Minibinder variants against an HTH merR-type domain-containing protein

The target was an HTH merR-type domain-containing protein from Lactobacillales.

Target sequence: MYKIQQFSKLTGLSIPTLRYYENLGILKPARSKNNYREFTDSDLNWMMFILRLKQTGMPLENICRYSFLREQGDQTIEERIKLLDEQERLLNKEFLKLQKQLEFLKEKKETYNDMLAKRDNRIN

Starting binder sequence: GREELIRRLASLQAQRAQTLEDIVPAKALVAELEDKVNNASDDDFDRYESMAFAAMAEHDRLTRLARQLKDAIDDTEEAIANS

Predicted complex (target, then binder):
Amino acid sequence: MYKIQQFSKLTGLSIPTLRYYENLGILKPARSKNNYREFTDSDLNWMMFILRLKQTGMPLENICRYSFLREQGDQTIEERIKLLDEQERLLNKEFLKLQKQLEFLKEKKETYNDMLAKRDNRIN
Amino acid sequence: GREELIRRLASLQAQRAQTLEDIVPAKALVAELEDKVNNASDDDFDRYESMAFAAMAEHDRLTRLARQLKDAIDDTEEAIANS
Repeated sequence: MYKIQQFSKLTGLSIPTLRYYENLGILKPARSKNNYREFTDSDLNWMMFILRLKQTGMPLENICRYSFLREQGDQTIEERIKLLDEQERLLNKEFLKLQKQLEFLKEKKETYNDMLAKRDNRIN
Repeated sequence: GREELIRRLASLQAQRAQTLEDIVPAKALVAELEDKVNNASDDDFDRYESMAFAAMAEHDRLTRLARQLKDAIDDTEEAIANS
């Protein structure tokens, strides 16, 4: 069990940010009898998963939708896969654009290396 | 045509540059309000937390907009290259 300060350190998120995610329904910690938030290892694993989804560029509204669907249980697995598939498609599109940029640089460097070889042969 | 795509690209680049500039003070406001929440009296806590949530939502909106503009810029550049 973690109190909010320890959970903040473990996730790297500020306490106001953790409360913001709680307000959005992404994070739902239990309360102690003194009404303090108590986070479980399951809450930590969940929050780390959400942070990885954020890193893929998934919009917060889709993360909220994913969280809502997850709470409804296994009947929503197909809809959750659709959200992940859409984000994967966007990442693949970005990956292909990066590949094209790398090929451009590779081709330009090959051109300059050819020019250097011709320059050096002419001098020699 | 190609000229319209070039004008569209310039417009998108200007919008993204402005959005990136707006992210800086938006992020600073989030940090300021987080500090005010941490130091708030009981009477002020709910007000500052509501302000912090609004600032976080605005920062998230601007960040999403910058990503959308980058995608639009990339698509427009590809269209120009294929024209």

All structures and effects on binding were computed rather than measured, with each outcome reflecting how a prediction model rated the interface.

Step 1. The pair p.Met56Ile + p.Arg67Leu ranked worse than the starting design, which remained the current lead. Both edits were in binder helix 2, where one introduced a branched side chain and the other removed a positive charge. Neither design had a reliable docking position, so contacts could not explain the drop.

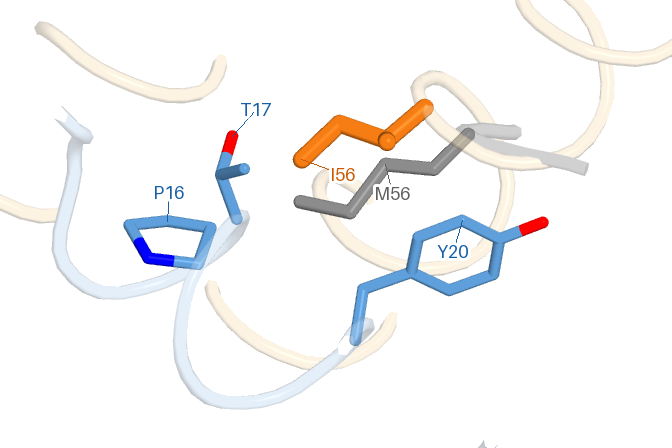
The p.Met56Ile site with target Pro16, Thr17 and Tyr20, showing the old side chain in gray, the new one in orange and target residues in blue. Throughout, dashed lines are the polar contacts of just the one model drawn; the text goes by what most predictions agree on, which may be fewer bonds.

Step 2. In helix 1, p.Val37Gln scored below the current lead and was dropped. A compact hydrophobic side chain became longer and polar, but the binder's placement was uncertain before and after.

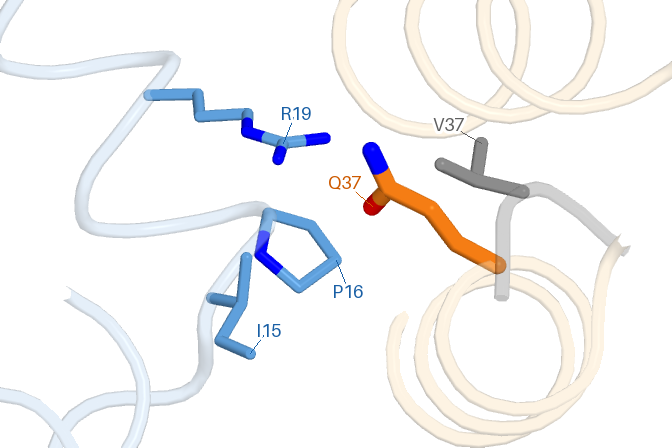
The p.Val37Gln site with target Ile15, Pro16 and Arg19.

Step 3. The helix 2 edit p.Asp60His underperformed in silico and was not kept. It exchanged a small acid for a bulkier, mostly neutral ring, with no trustworthy pose to show which property mattered.

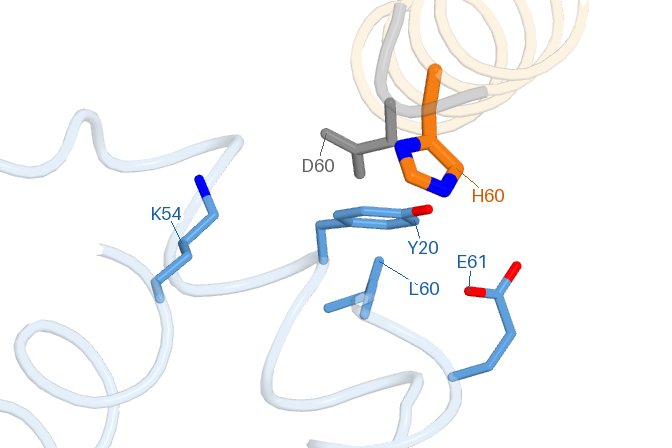
The p.Asp60His site with target Tyr20, Lys54, Leu60 and Glu61.

Step 4. With p.Val24Ala, the design ranked about level with the current lead, which stayed in place. Trimming this helix 1 side chain left the binding mode unresolved.

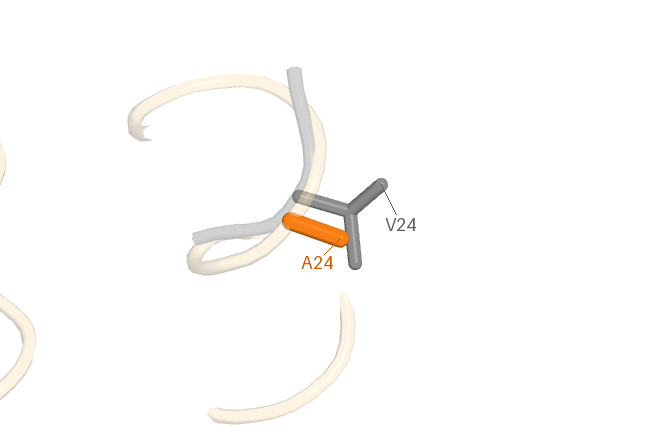
The p.Val24Ala site, with no target residue near enough to draw.

Step 5. The combination p.Asp60His + p.Thr63Glu ranked worse and was set aside. It effectively moved a negative charge about one turn along helix 2, and the docking remained uncertain. Histidine had already fared poorly alone, but the glutamate's own effect was unknown.

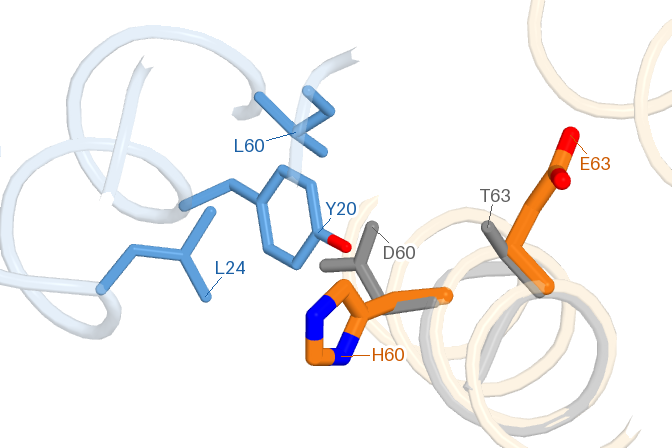
The p.Asp60His + p.Thr63Glu sites with target Tyr20, Leu24 and Leu60, the old binder laid onto the new pose.

Step 6. The combination p.Arg64Asp + p.Ala81Glu ranked better and became the current lead. The binder now had a defined pose. On helix 2, its Asp64 rested against target Pro59 and hydrogen-bonded to the backbone of target Leu60, while its Glu81 only grazed target Lys100. A short carboxylate is well suited to accepting a bond from a backbone amide, which may have contributed, although the two edits were not tested separately.

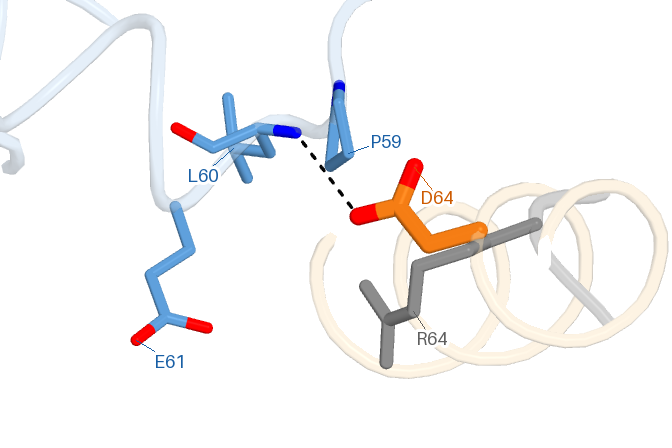
The p.Arg64Asp site with target Pro59, Leu60 and Glu61.

Step 7. In helix 1, p.Glu34Gln scored far below the current lead and was rejected. Binder Glu34 had hydrogen-bonded to target Ser14 and Thr17 and lain against target Pro16, whereas the variant could not be placed reliably. Glutamine has nearly the same shape, suggesting that these target hydroxyls favored a charged acceptor.

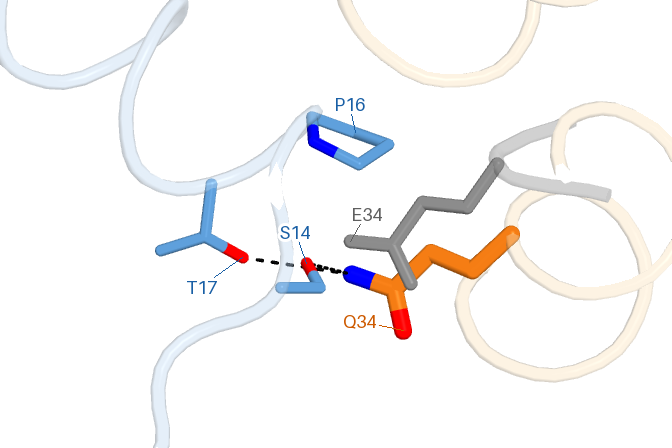
The p.Glu34Gln site with target Ser14, Pro16 and Thr17.

Step 8. The edit p.Asp44Glu left the ranking essentially unchanged and was not carried forward. Neither acid at this helix 2 position made a lasting target contact. Elsewhere in the variant, binder Asp74 came close to the similarly charged target Glu94, without an evident net cost.

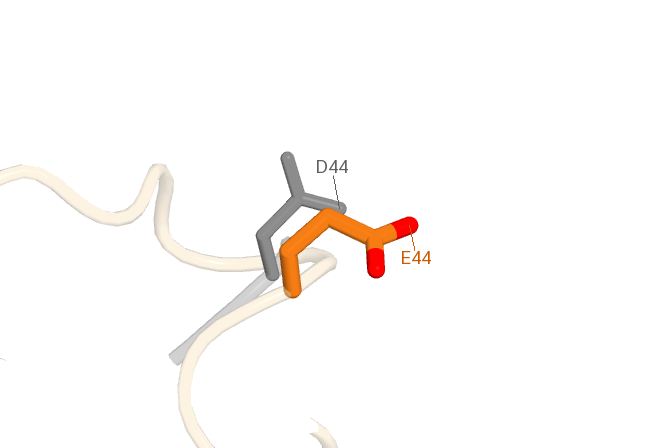
The p.Asp44Glu site, with no target residue close enough to show.

Step 9. The edit p.Asp64Met was expected to hurt binding, so the aspartate stayed. Methionine still leaned on target Pro59 but lost the hydrogen bond to the backbone of target Leu60. Nonpolar contact alone apparently served this target loop less well.

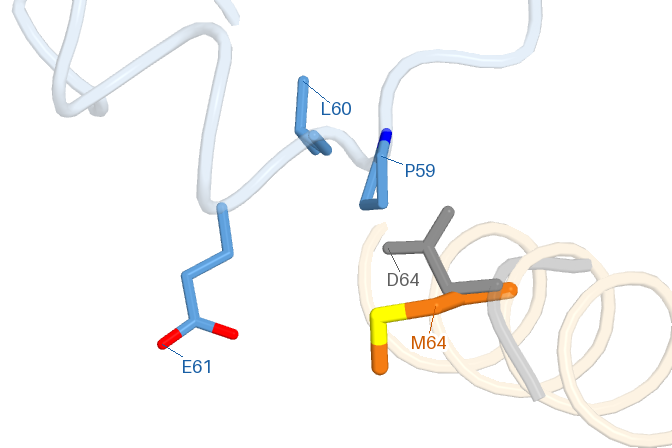
The p.Asp64Met site with target Pro59, Leu60 and Glu61.

Step 10. Together, p.Glu34Lys + p.Asp64Thr ranked far worse and were discarded. No dependable pose remained. One edit reversed the charge facing target Ser14 and Thr17, and the other removed the carboxylate bonded to the backbone of target Leu60. Both binder positions had been sensitive to single edits, so either or both could have been responsible.

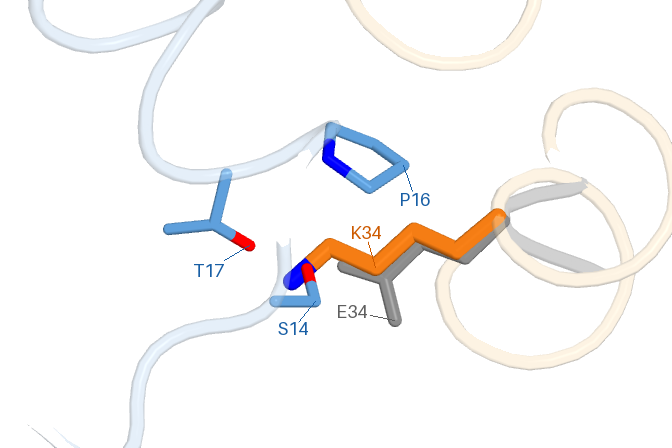
The p.Glu34Lys site with target Ser14, Pro16 and Thr17, the variant laid onto the earlier design's pose.

Step 11. The pair p.Phe53Asp + p.Asp71Pro underperformed severely in silico and was dropped. On helix 2, binder Phe53 had nestled against target Arg19, Tyr20 and Asn23, while binder Asp71 had just brushed target Leu90. The variant had no clear binding mode. Losing the aromatic surface and putting proline into a helix were both plausible causes.

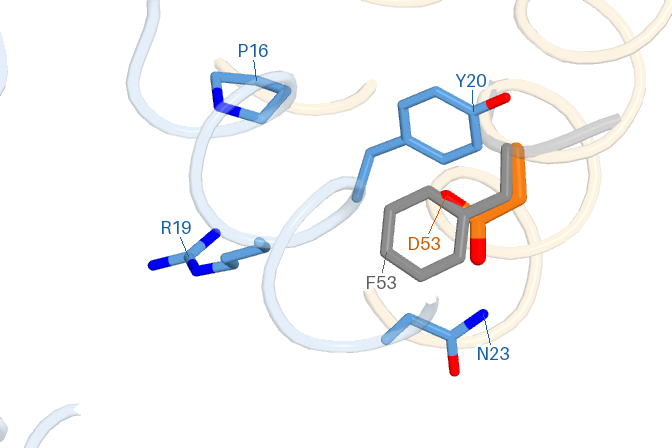
The p.Phe53Asp site with target Pro16, Arg19, Tyr20 and Asn23, the variant laid onto the earlier design's pose.

Step 12. Further along helix 2, p.Asp74Asn scored above the current lead and replaced it. A salt bridge to target Lys97 gave way to a hydrogen bond and packing with the same lysine. With target Glu94 also nearby, the neutral amide may have relieved enough repulsion to outweigh the lost ion pair.

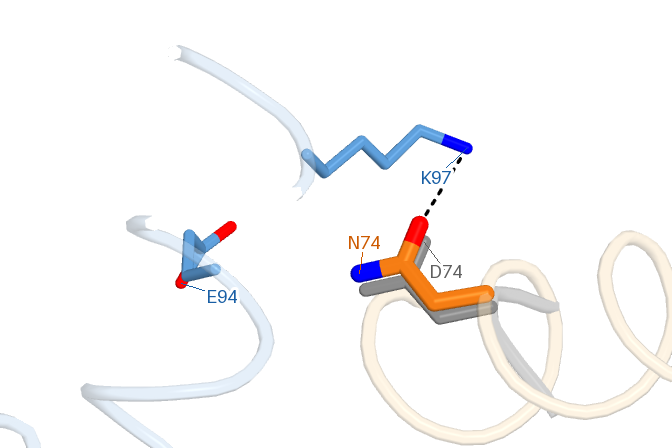
The p.Asp74Asn site with target Glu94 and Lys97.

Step 13. With p.Arg67Asn + p.Asn74Ile, the design ranked far better and became the current lead. Binder Ile74 gave up the hydrogen bond but packed against both target Glu94 and Lys97, and binder Asp71 now settled against target Leu90. Binder Arg67 had skimmed target Gly57 and Gln87, and Asn67 kept only the faint Gly57 contact. The carbon stems of glutamate and lysine can form a hydrophobic surface, which probably suited isoleucine, but the gain could not be assigned to one edit.

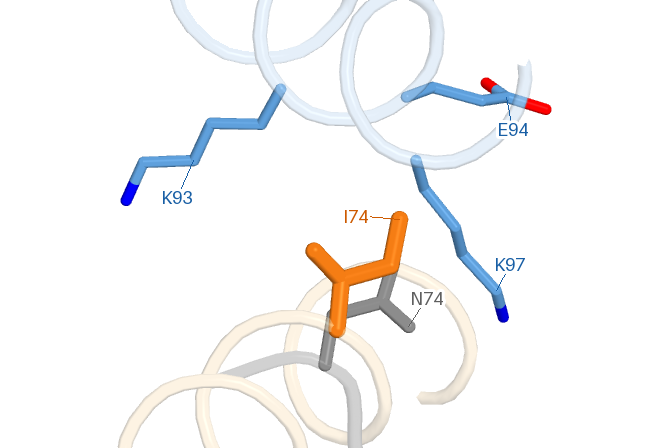
The p.Asn74Ile site with target Lys93, Glu94 and Lys97.

Step 14. Near the start of helix 2, p.Phe45Leu scored on a par with the current lead and was not adopted. The binder's phenylalanine had rested on target Arg19, whereas leucine made no consistent contact. That piece of packing seemed to contribute little.

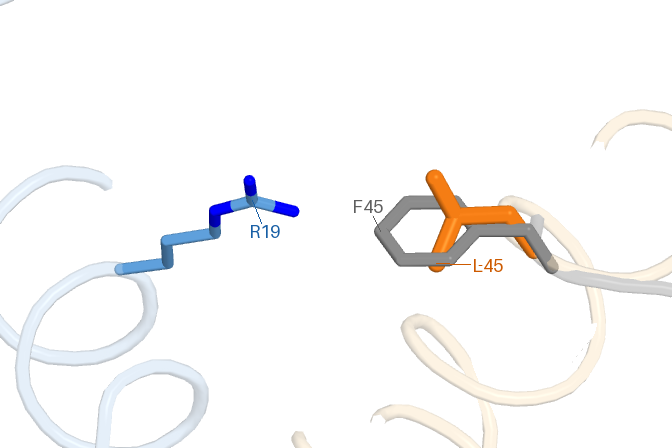
The p.Phe45Leu site with target Arg19.

Step 15. The pair p.Glu49Gln + p.Asp75Gln was expected to hurt binding greatly and was rejected. Binder Glu49 had formed a salt bridge with target Arg19, as had binder Asp75 with target Lys93. Neutralizing both left the docking uncertain. At least one of these widely separated helix 2 acids therefore seemed important.

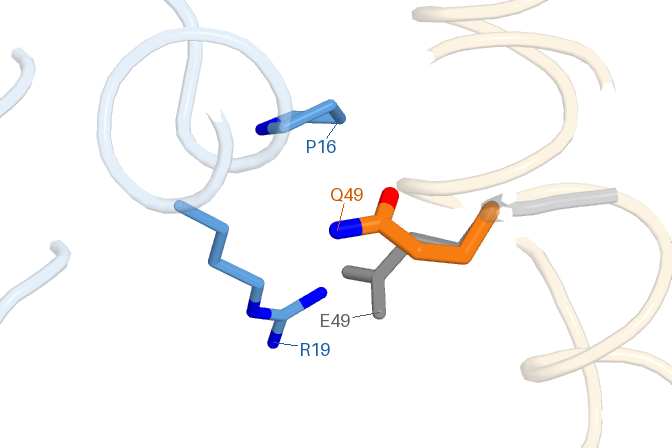
The p.Glu49Gln site with target Pro16 and Arg19, the variant laid onto the earlier design's pose.

Step 16. The edit p.Asp71Trp outperformed the current lead in silico and was carried forward. Where aspartate had packed only against target Leu90, tryptophan spanned target Gly57, Leu90 and Glu94 and hydrogen-bonded to the Leu90 backbone. Binder Ile74 also gained contact with target Lys93. The broad indole probably helped by filling space between a target loop and helix while supplying a hydrogen bond donor.

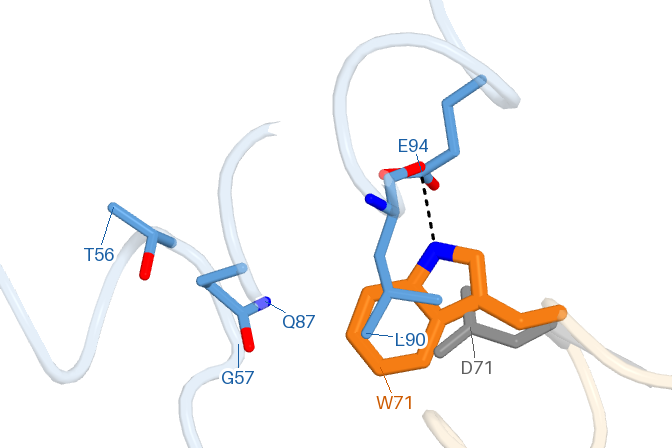
The p.Asp71Trp site with target Thr56, Gly57, Gln87, Leu90 and Glu94.

Step 17. At the same position, p.Trp71Tyr ranked about the same, and tryptophan was retained. Tyrosine lay against target Leu90 and Lys93 and hydrogen-bonded to target Glu94. Its ring no longer packed against target Gly57, and binder Ile74 lost its contact with target Lys93. Either aromatic with a polar group appeared to suit the site.

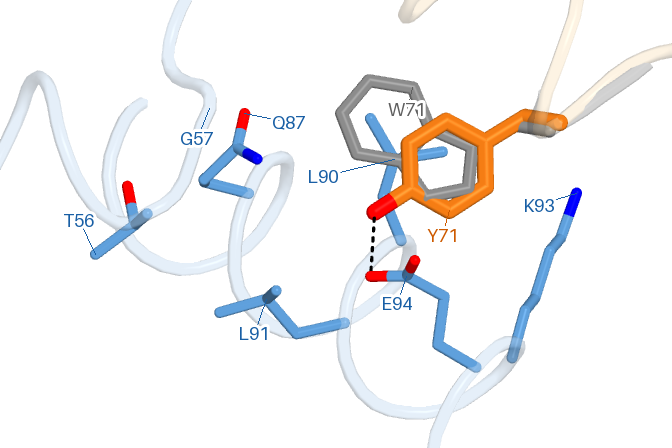
The p.Trp71Tyr site with target residues including Gly57, Leu90, Lys93 and Glu94.

The best design overall was the one from step 16, which ranked far better than the start and had a confidently predicted interface. Relative to the start, it carried p.Arg64Asp + p.Arg67Asn + p.Asp71Trp + p.Asp74Ile + p.Ala81Glu.

Final binder sequence: GREELIRRLASLQAQRAQTLEDIVPAKALVAELEDKVNNASDDDFDRYESMAFAAMAEHDRLTDLANQLKWAIIDTEEAIENS

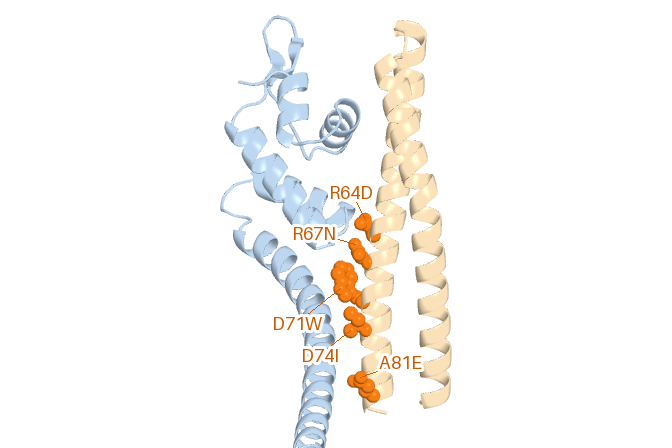
The whole final complex, with the target in pale blue, the binder in pale orange and side chains that differ from the start as orange spheres.

Near the target's N-terminus, the predictions favored acids flanking hydrophobic packing. Binder Glu34 bonded to target Ser14 and Thr17, binder Glu49 paired with target Arg19, and the aromatic binder Phe53 covered target Arg19, Tyr20 and Asn23. Binder Val37, Asn38 and Met56 gathered around target Pro16. In the middle of the interface, short acids were preferred: binder Asp60 engaged target Tyr20 and Lys54 in the final model, and binder Asp64 reached the backbone of target Leu60.

Along target Leu90 to Lys100, the predictions favored tryptophan or tyrosine at binder position 71 and an uncharged residue at 74, with isoleucine ranking best in combination with binder Asn67. Salt bridges surrounded this patch, joining binder Lys70, Asp75, Glu77 and Glu81 to target Glu94, Lys93, Lys97 and Lys100, respectively.

Binder positions 24, 44 and 45 tolerated the conservative edits tried. The predictions argued against removing the binder's acids at 34, 60 or 64, placing glutamine at 37, or keeping aspartate at 71 or 74. On evidence from paired edits only, they also disfavored neutralizing 49 and 75 together, combining isoleucine at 56 with leucine at 67, and combining aspartate at 53 with proline at 71.